How does a small helical protein grip a surface that is part grease and part polar chemistry? The site on Cystatin A3, from Acytosteliaceae, mixes valine, leucine and aromatic side chains with amides, an arginine and exposed backbone, spread over strands and loops. A binder has to cover the nonpolar parts while compensating any polar group it takes away from water.

Target sequence: MLGSIKPHEVDAEVIAAVNAVRADSKLAAIQGSFVPVQAGSQVVAGTNYFVKVEVNGGFVHLRIFKALNGEYSLHSIQEGKTLEEPITYF

Starting binder, an 82-residue minibinder: DVLDLFLRRNRETQAVYDQLGGDPEAQEILEELAREAKALYRLLADPSISAGFRAKVTRRMLKVFDSYEEQFRRLIERRRRQ

Folding the sequences together gives this model.
């Protein structure tokens, strides 16, 4: 186990999480490309997903919470990321 | 309703955990909470359980979140003193 965040494939579940939060007001300024390219997960009572998303002009990292009832919410975003920057806890 | 209360308490407890920034000891505590909370949620979401049993599970749920939140707060204080 690699600390609190485990590597996670960009599978259908990660894509669903990103799509579910896409309209969140924290993402309103980001237009155009929005492609998940790398992910990690953390077991809580539910699941936290940390997702690197390719956008126009670079990358962002999203923290997305999936509650035990299956609902998704966007916790926070880190902008100004690079391809090489690792996903870290935030 | 009880499920909404559960979800709210879960988010509140995770917000306290977040103050530890992914601390390994805090992560172990959180994983224990996650196992207990998941089991309790499954019971509370089951429409076949009796009202009396639902009340018992609800009381247990509140004690669980109180206990784990306190454990995180004690760990936060310990880290501040280091």
């Amino acid at each position: 186990m690699l600390g609190s965040i485990k590597p996670h494939e960009v599978d259908a579940e990660v894509i669903a999480a990103v799509n579910a939060v896409r309209a969140d007001s924290k993402l309103a300024a980001i237009q155009g490309s929005f492609v998940p390219v790398q992910a990690g997960s953390q077991v809580v009572a539910g699941t936290n997903y940390f997702v690197k998303v390719e956008v126009n002009g670079g990358f962002v990292h999203l923290r997305i919470f999936k509650a035990l009832n299956g609902e998704y919410s966007l916790h926070s975003i880190q902008e100004g990321k690079t391809l090489e920057e690792p996903i870290t806890y935030f | 309703d009880v499920l909404d209360l559960f979800l709210r308490r879960n988010r509140e407890t995770q917000a306290v955990y977040d103050q530890l920034g992914g601390d390994p000891e805090a992560q172990e505590i959180l994983e224990e909470l996650a196992r207990e909370a998941k089991a309790l949620y499954r019971l509370l979401a089951d429409p076949s359980i009796s009202a009396g049993f639902r009340a018992k599970v609800t009381r247990r749920m509140l004690k669980v979140f109180d206990s784990y939140e306190e454990q995180f707060r004690r760990l936060i204080e310990r880290r501040r003193r280091q």

All the structures and binding effects here are computer predictions, not measurements. Each mutant is made from the best design so far, the incumbent, and compared with it.

The binder starts with two helices against the site. On helix 1, F6 and L7 rest on the target's L68 and N69, N10 and Q14 meet its A45 and V44, and Y17 and D18 reach its Q42, R63 and Y89. Helix 2 puts Q27 by the target's S4 and Q42, L30 and A34 on its V44, and Y41 on its L68 and N69.

## Mutant 1: R11W/Q14M/A34I

R11W/Q14M/A34I ranks far worse than the starting design. Binder R11 only grazes the target's F65, while Q14 and A34 lie against its V44 from separate helices. All three replacements are more hydrophobic, yet no reliable complex emerges. Added bulk may be the trouble, but no single replacement can be blamed.

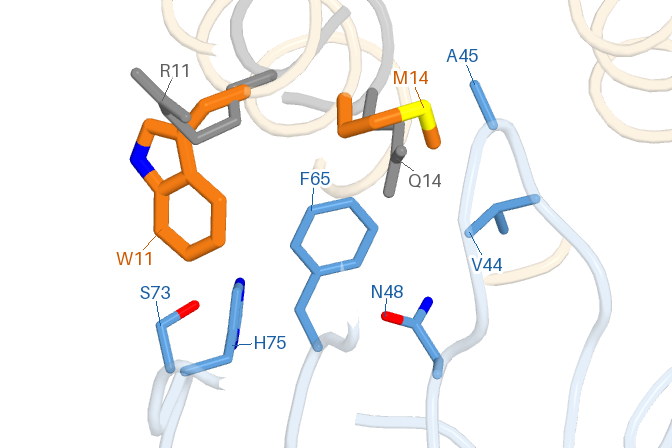
Q14M and R11W near target V44, A45 and F65, with old side chains in gray, new ones in orange and target residues in blue. Each close-up shows one of several predicted models, with close polar atoms joined by dashes; some don't hold up in repeat predictions, and the text doesn't count them.

## Mutant 2: A34K

With A34K, predicted affinity decreases. The alanine on helix 2 sits against target V44, and with lysine the binding pose becomes uncertain. A long, charged side chain probably fits poorly where a methyl group meets a nonpolar surface.

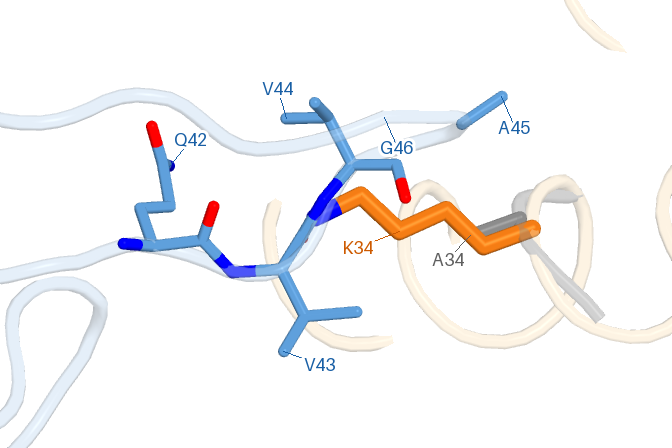
A34K, laid onto the earlier design's pose, beside target V43, V44 and A45.

## Mutant 3: N10Q/Q14M/Q27D

N10Q/Q14M/Q27D is computed to be strongly unfavorable. In the incumbent, N10 hydrogen-bonds to the target's A45 backbone, Q14 touches V44, and Q27 rests on S4 while bonding to Q42. Lengthening one amide and swapping another for a short acid could upset both bonds, though the model offers no dependable pose to check.

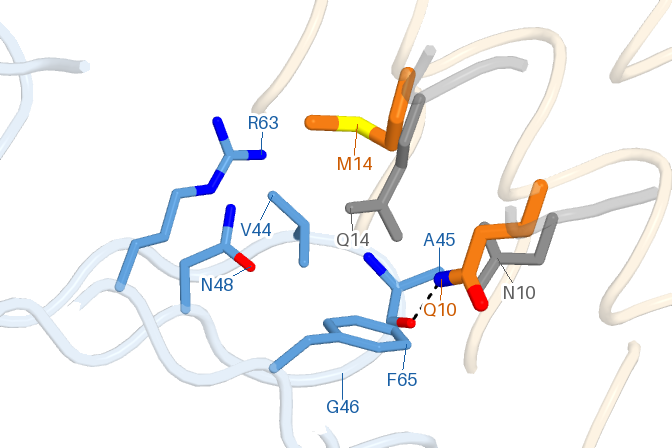
Q14M and N10Q near target V44, A45 and F65.

## Mutant 4: D18E/Y41F

The pair D18E/Y41F ranks much worse. Binder D18 forms a salt bridge with target R63 and a hydrogen bond to Y89, while Y41 covers the target's L68 and N69. These replacements look mild, keeping the charge and the ring, but the mutant has no convincing placement. Either the acid's reach or the tyrosine's hydroxyl could matter.

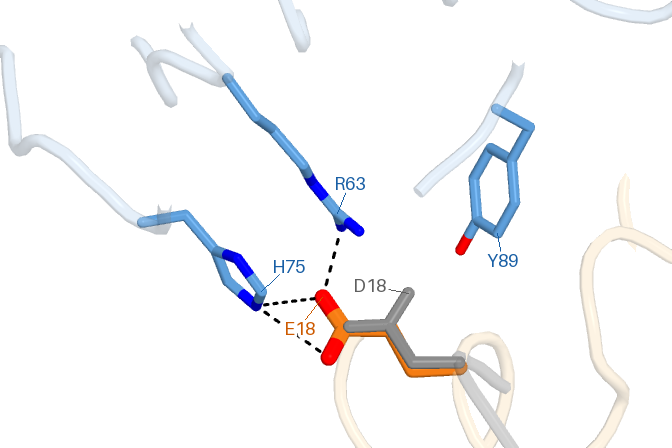
D18E beside target R63, H75 and Y89.

## Mutant 5: N10L/Q14A

For N10L/Q14A, predicted affinity decreases sharply, and the docking is again uncertain. Leucine's side chain cannot make the hydrogen bond that N10 gives to the target's A45 backbone, and alanine has less reach toward V44 than Q14. Either loss could contribute. The starting design is still the incumbent.

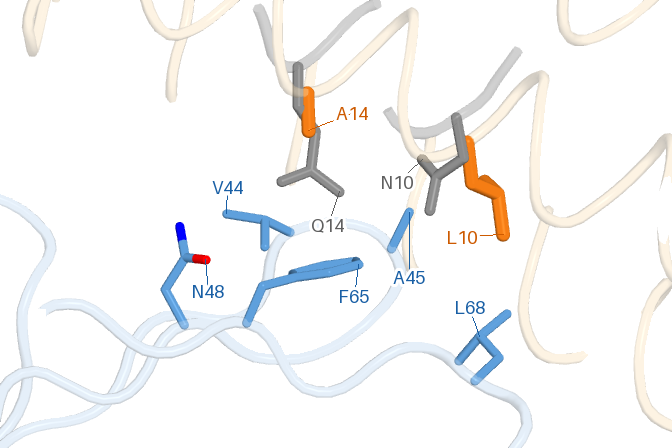
N10L and Q14A near target V44, A45 and L68.

## Mutant 6: Y17F

Y17F ranks far better and becomes the incumbent. Removing the hydroxyl from this helix 1 residue costs a hydrogen bond to target Q42, but the ring stays on Y89. Elsewhere, the backbone of binder G22 bonds to target S4, Q27 packs against Q42, and E31 settles onto V43. The hydroxyl may have been holding the helices in a less snug arrangement.

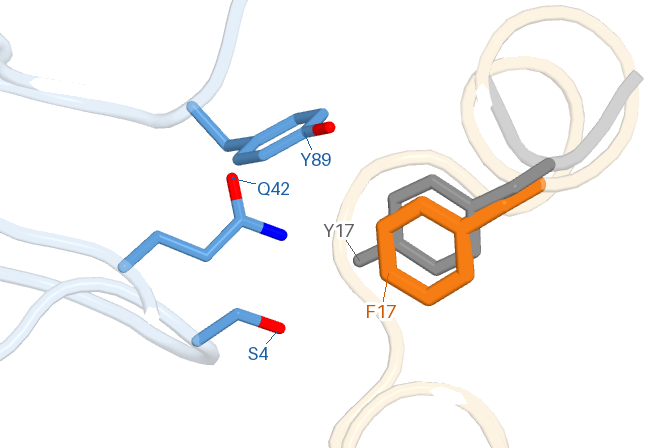
Y17F among target S4, Q42 and Y89.

## Mutant 7: E31D/K38R/Y41F

E31D/K38R/Y41F, all on helix 2, is computed to be highly unfavorable. The shorter D31 nearly loses target V43, R38 only skims G46 and L68, and F41 keeps the tyrosine's contacts. Farther away, binder G22 loses its bond to S4, and D18 and Q27 stop packing on Y89 and Q42. Shortening residue 31 is a plausible cause, though it is not isolated here.

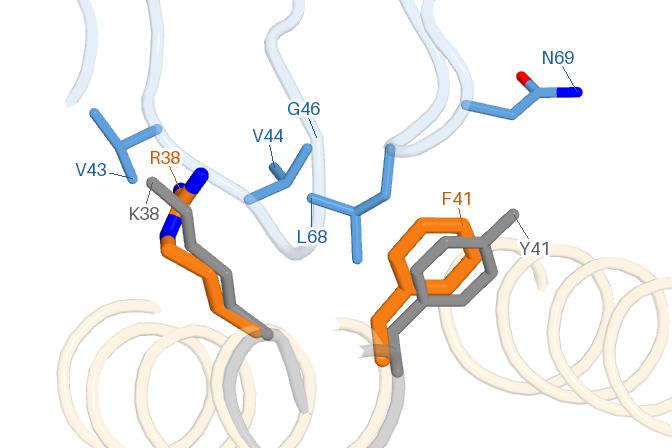
Y41F and K38R near target G46, L68 and N69.

## Mutant 8: E31V

On its own, E31V ranks far worse. Valine might seem a natural partner for the target's V43, but no trustworthy pose results. Glutamate can lay its methylenes on a nonpolar neighbor while keeping its charge in water. Valine, like aspartate, may be too short for that contact, and it also suits helices less well.

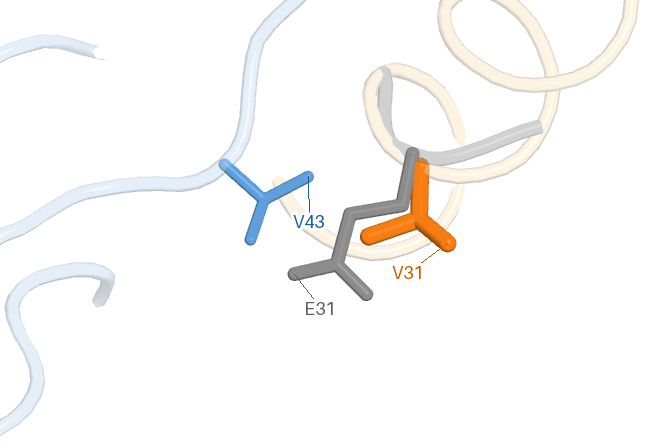
E31V, laid onto the earlier design's pose, next to target V43.

## Mutant 9: Q14M

Predicted affinity decreases steeply with Q14M alone. Methionine lies on target V44 just as glutamine does, gaining no new partner, while the bond from binder G22 to target S4 disappears. These modest contact changes do not explain so large a drop.

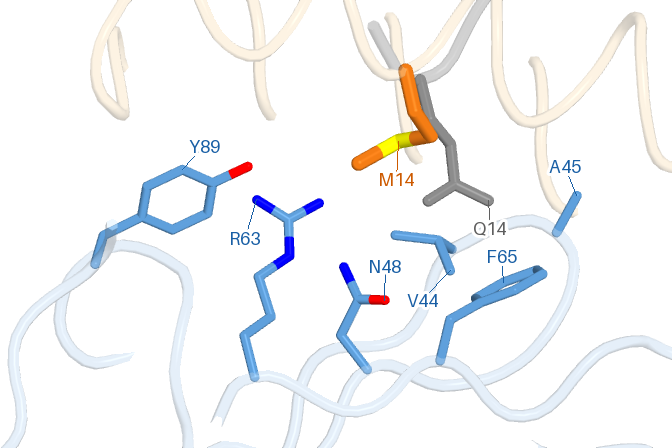
Q14M near target V44, R63 and F65.

## Mutant 10: Q14R

Q14R ranks worse. Arginine keeps target V44 and extends to F65, but binder F17 and D18 no longer pack on Y89, and G22 lets go of S4. The extra reach seems to be paid for farther along the binder, perhaps in part because it brings a positive charge near the target's R63.

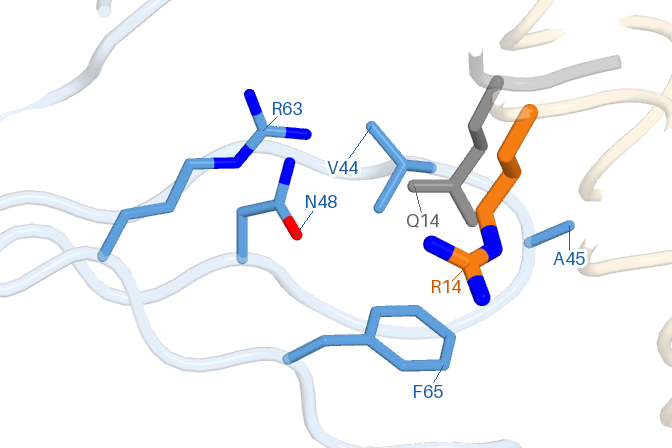
Q14R near target V44, R63 and F65.

## Mutant 11: L7H/Q14M/L30Q

The combination L7H/Q14M/L30Q is computed to be favorable and takes over as incumbent. H7 packs against target N69, which L7 by now only brushes. M14 spans V44 and F65, and Q30 keeps the leucine's contact with V44. Binder F17 shifts from Y89 to Q42, while D18's packing on Y89 and G22's bond to S4 are lost.

Methionine alone fared badly, so its effect evidently depends on its company. H7, Q30 or both may reposition it, or may simply outweigh its cost.

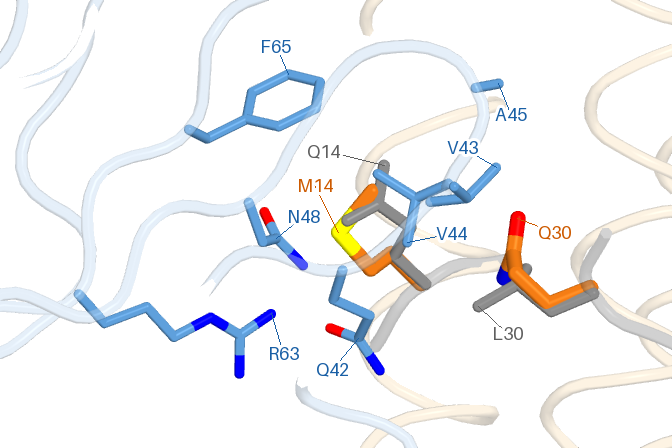
Q14M and L30Q around target V43, V44 and F65.

## Mutant 12: G22L/A37F

G22L/A37F ranks much worse. Binder G22, in the loop between the helices, lies at the fringe of target S4 and Y89, and A37 scarcely meets A45 and L68. Filling these apparent gaps leaves no credible pose. The loop may need glycine's flexibility, or the larger side chains may lack room.

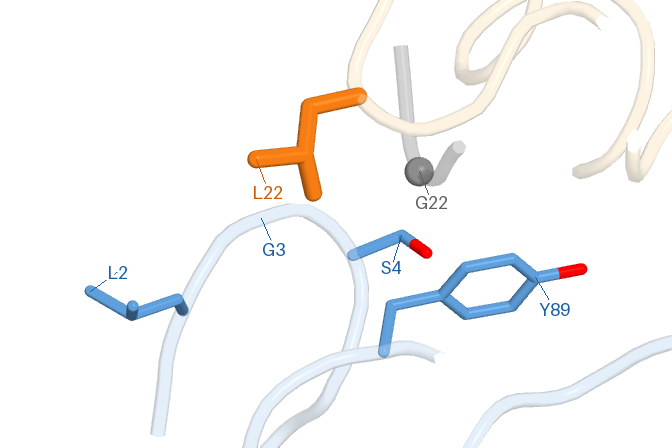
G22L near target G3, S4 and Y89.

## Mutant 13: H7E/N10A/Q27E

With H7E/N10A/Q27E, predicted affinity decreases greatly. New hydrogen bonds appear, from binder E7 to the target's N69 backbone, from E27 to S4 and from R11 to S73. However, A10 cannot keep the bond to the A45 backbone, and E27 gives up those that Q27 makes to Q42 and the V43 backbone. Binder E31 also leaves V43. Bonds to the center of the site appear to be worth more than those gained around it.

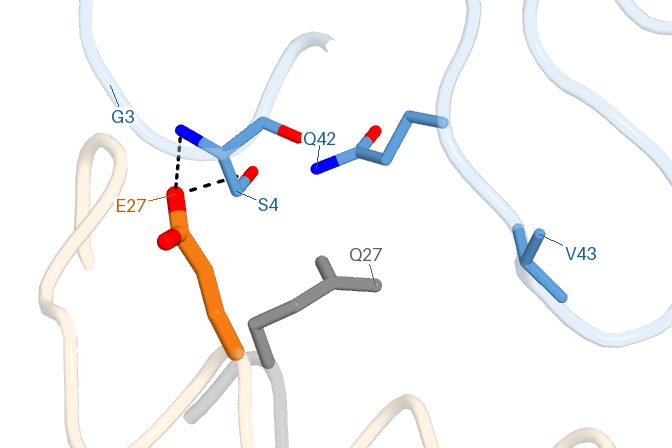
Q27E beside target S4, Q42 and V43.

## Mutant 14: R74D

R74D ranks about the same, so the incumbent stays. This position is on helix 3, and neither residue makes a lasting contact with the target. Binder Y41 picks up target N69, but the charge reversal has no clear effect, as suits a spot away from the interface.

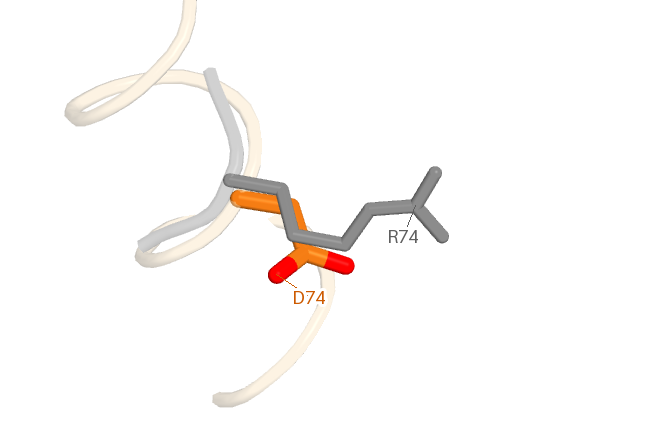
R74D, with no target residue close enough to be drawn.

## Mutant 15: A34L/Y41L

A34L/Y41L is computed to be very unfavorable. L34 touches target V44 and A45 as the alanine does, and L41 stays on L68, but binder E31 loses V43. A bulkier residue 34 may push helix 2 outward, although the missing ring at 41 could also be responsible.

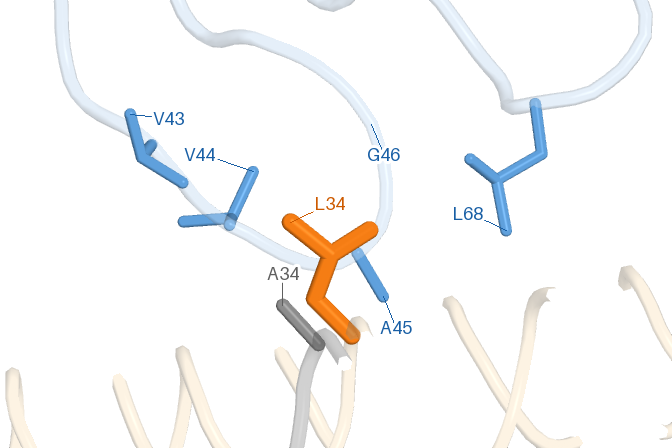
A34L against target V43, V44 and A45.

## Mutant 16: D18G/A34F

D18G/A34F ranks far worse, with no well-defined complex. Glycine removes the acid that holds target R63 and Y89 and tends to loosen a helix. Phenylalanine puts a large ring where alanine fits against target V44 and A45. Either could be enough.

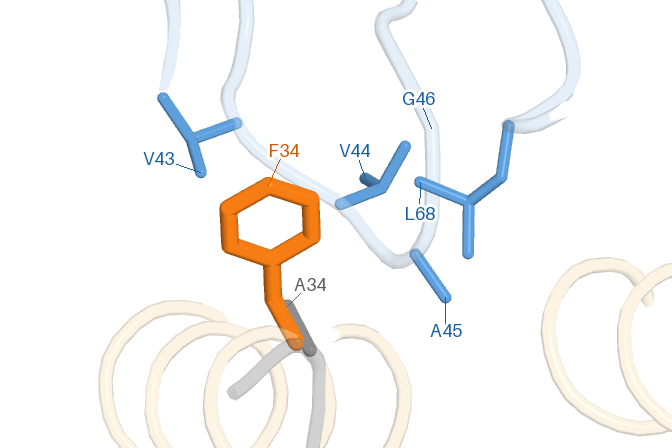
A34F near target V44, A45 and G46.

## Mutant 17: M14H/F17Y/Q30E

Predicted affinity decreases for M14H/F17Y/Q30E. H14 retains target V44 and F65, Y17 bonds to Q42 and touches V44, and E30 adds a bond to the A45 backbone. Binder H7 and N10 gain hydrogen bonds too. In exchange, F6 leaves target L68, A34 leaves A45, and D18 loses its bond to Y89. The new polar contacts apparently fail to repay those losses and the cost of shedding water.

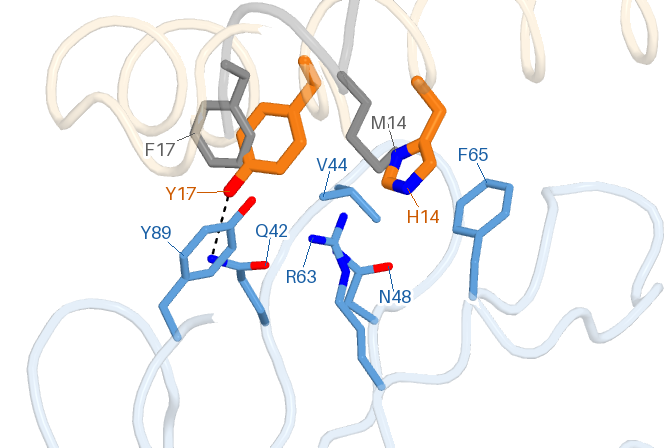
M14H and F17Y near target Q42, V44, F65 and Y89.

## Mutant 18: L5V/K38L

L5V/K38L ranks better and is carried forward as the incumbent. Binder position 5, on helix 1, has no steady target contact with either residue. On helix 2, L38 touches target L68 more lightly than the lysine does, while Y41 gains packing on N69. The contacts do not clearly explain the gain, and neither replacement can claim it alone.

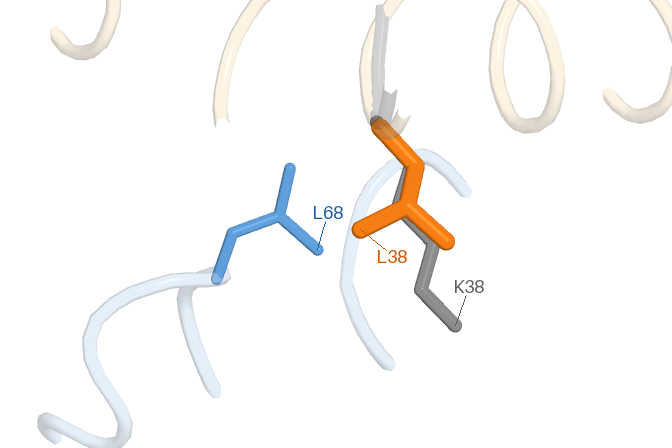
K38L beside target L68.

## Mutant 19: F17Y

F17Y is computed to be unfavorable. The restored hydroxyl bonds to target Q42, and the ring moves onto Y89. Binder D18 gains a bond to H75 and Q27 one to the S4 backbone, but Q27 loses its bonds to Q42 and the V43 backbone, and E31 slips off V43. As in mutant 6, the hydroxyl seems to come at the expense of helix 2's fit.

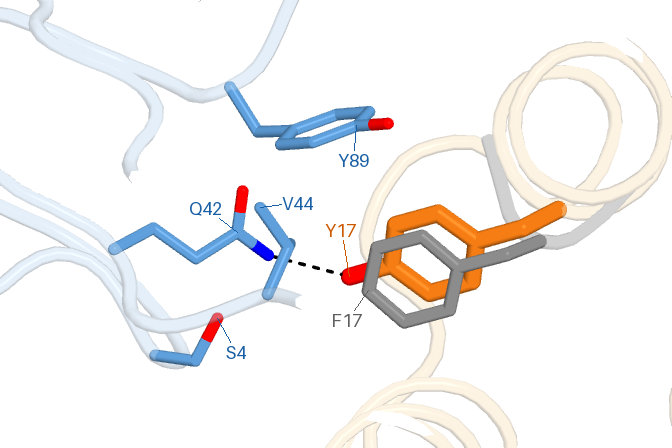
F17Y among target S4, Q42, V44 and Y89.

## What this target wants

The best design overall is mutant 18, which carries L5V/L7H/Q14M/Y17F/L30Q/K38L. It ranks far better than the start, and its interface is modelled with confidence.

Final sequence: DVLDVFHRRNRETMAVFDQLGGDPEAQEIQEELAREALALYRLLADPSISAGFRAKVTRRMLKVFDSYEEQFRRLIERRRRQ

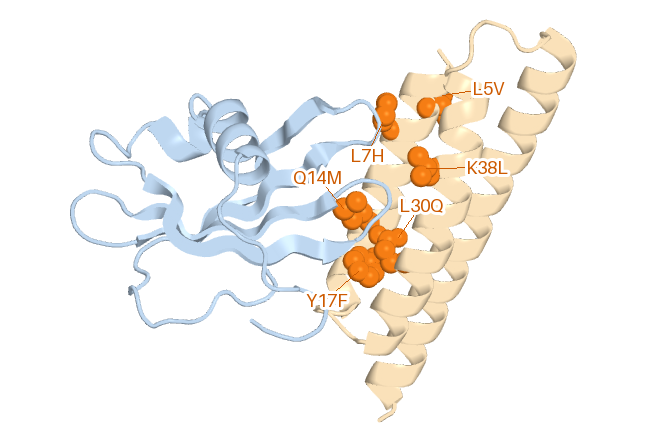
The final complex, with the target in pale blue, the binder in pale orange and side chains that differ from the start as orange spheres.

The predictions favor a close fit around target V43, V44 and A45, made by binder M14, Q30, E31 and A34. Position 34 does best small, since every mutant that enlarges it ranks worse, though only lysine is tested alone. Position 31 appears to need glutamate's reach. Methionine at 14, which joins R11 on target F65, is favored only in the company of H7 and Q30.

The clearest preference is for phenylalanine over tyrosine at binder position 17, beside target Q42. At the other end, the favored design covers the target's L68 and N69 with the rings of F6, H7 and Y41.

The polar anchors to keep are the N10 amide on the target's A45 backbone, the Q27 amide on Q42 and the V43 backbone, and the short D18 acid on R63 and Y89. That evidence is less direct, because these residues are only ever replaced along with others.

The predictions argue against adding bulk to apparent gaps, shortening residue 31, and chasing new hydrogen bonds that displace existing contacts.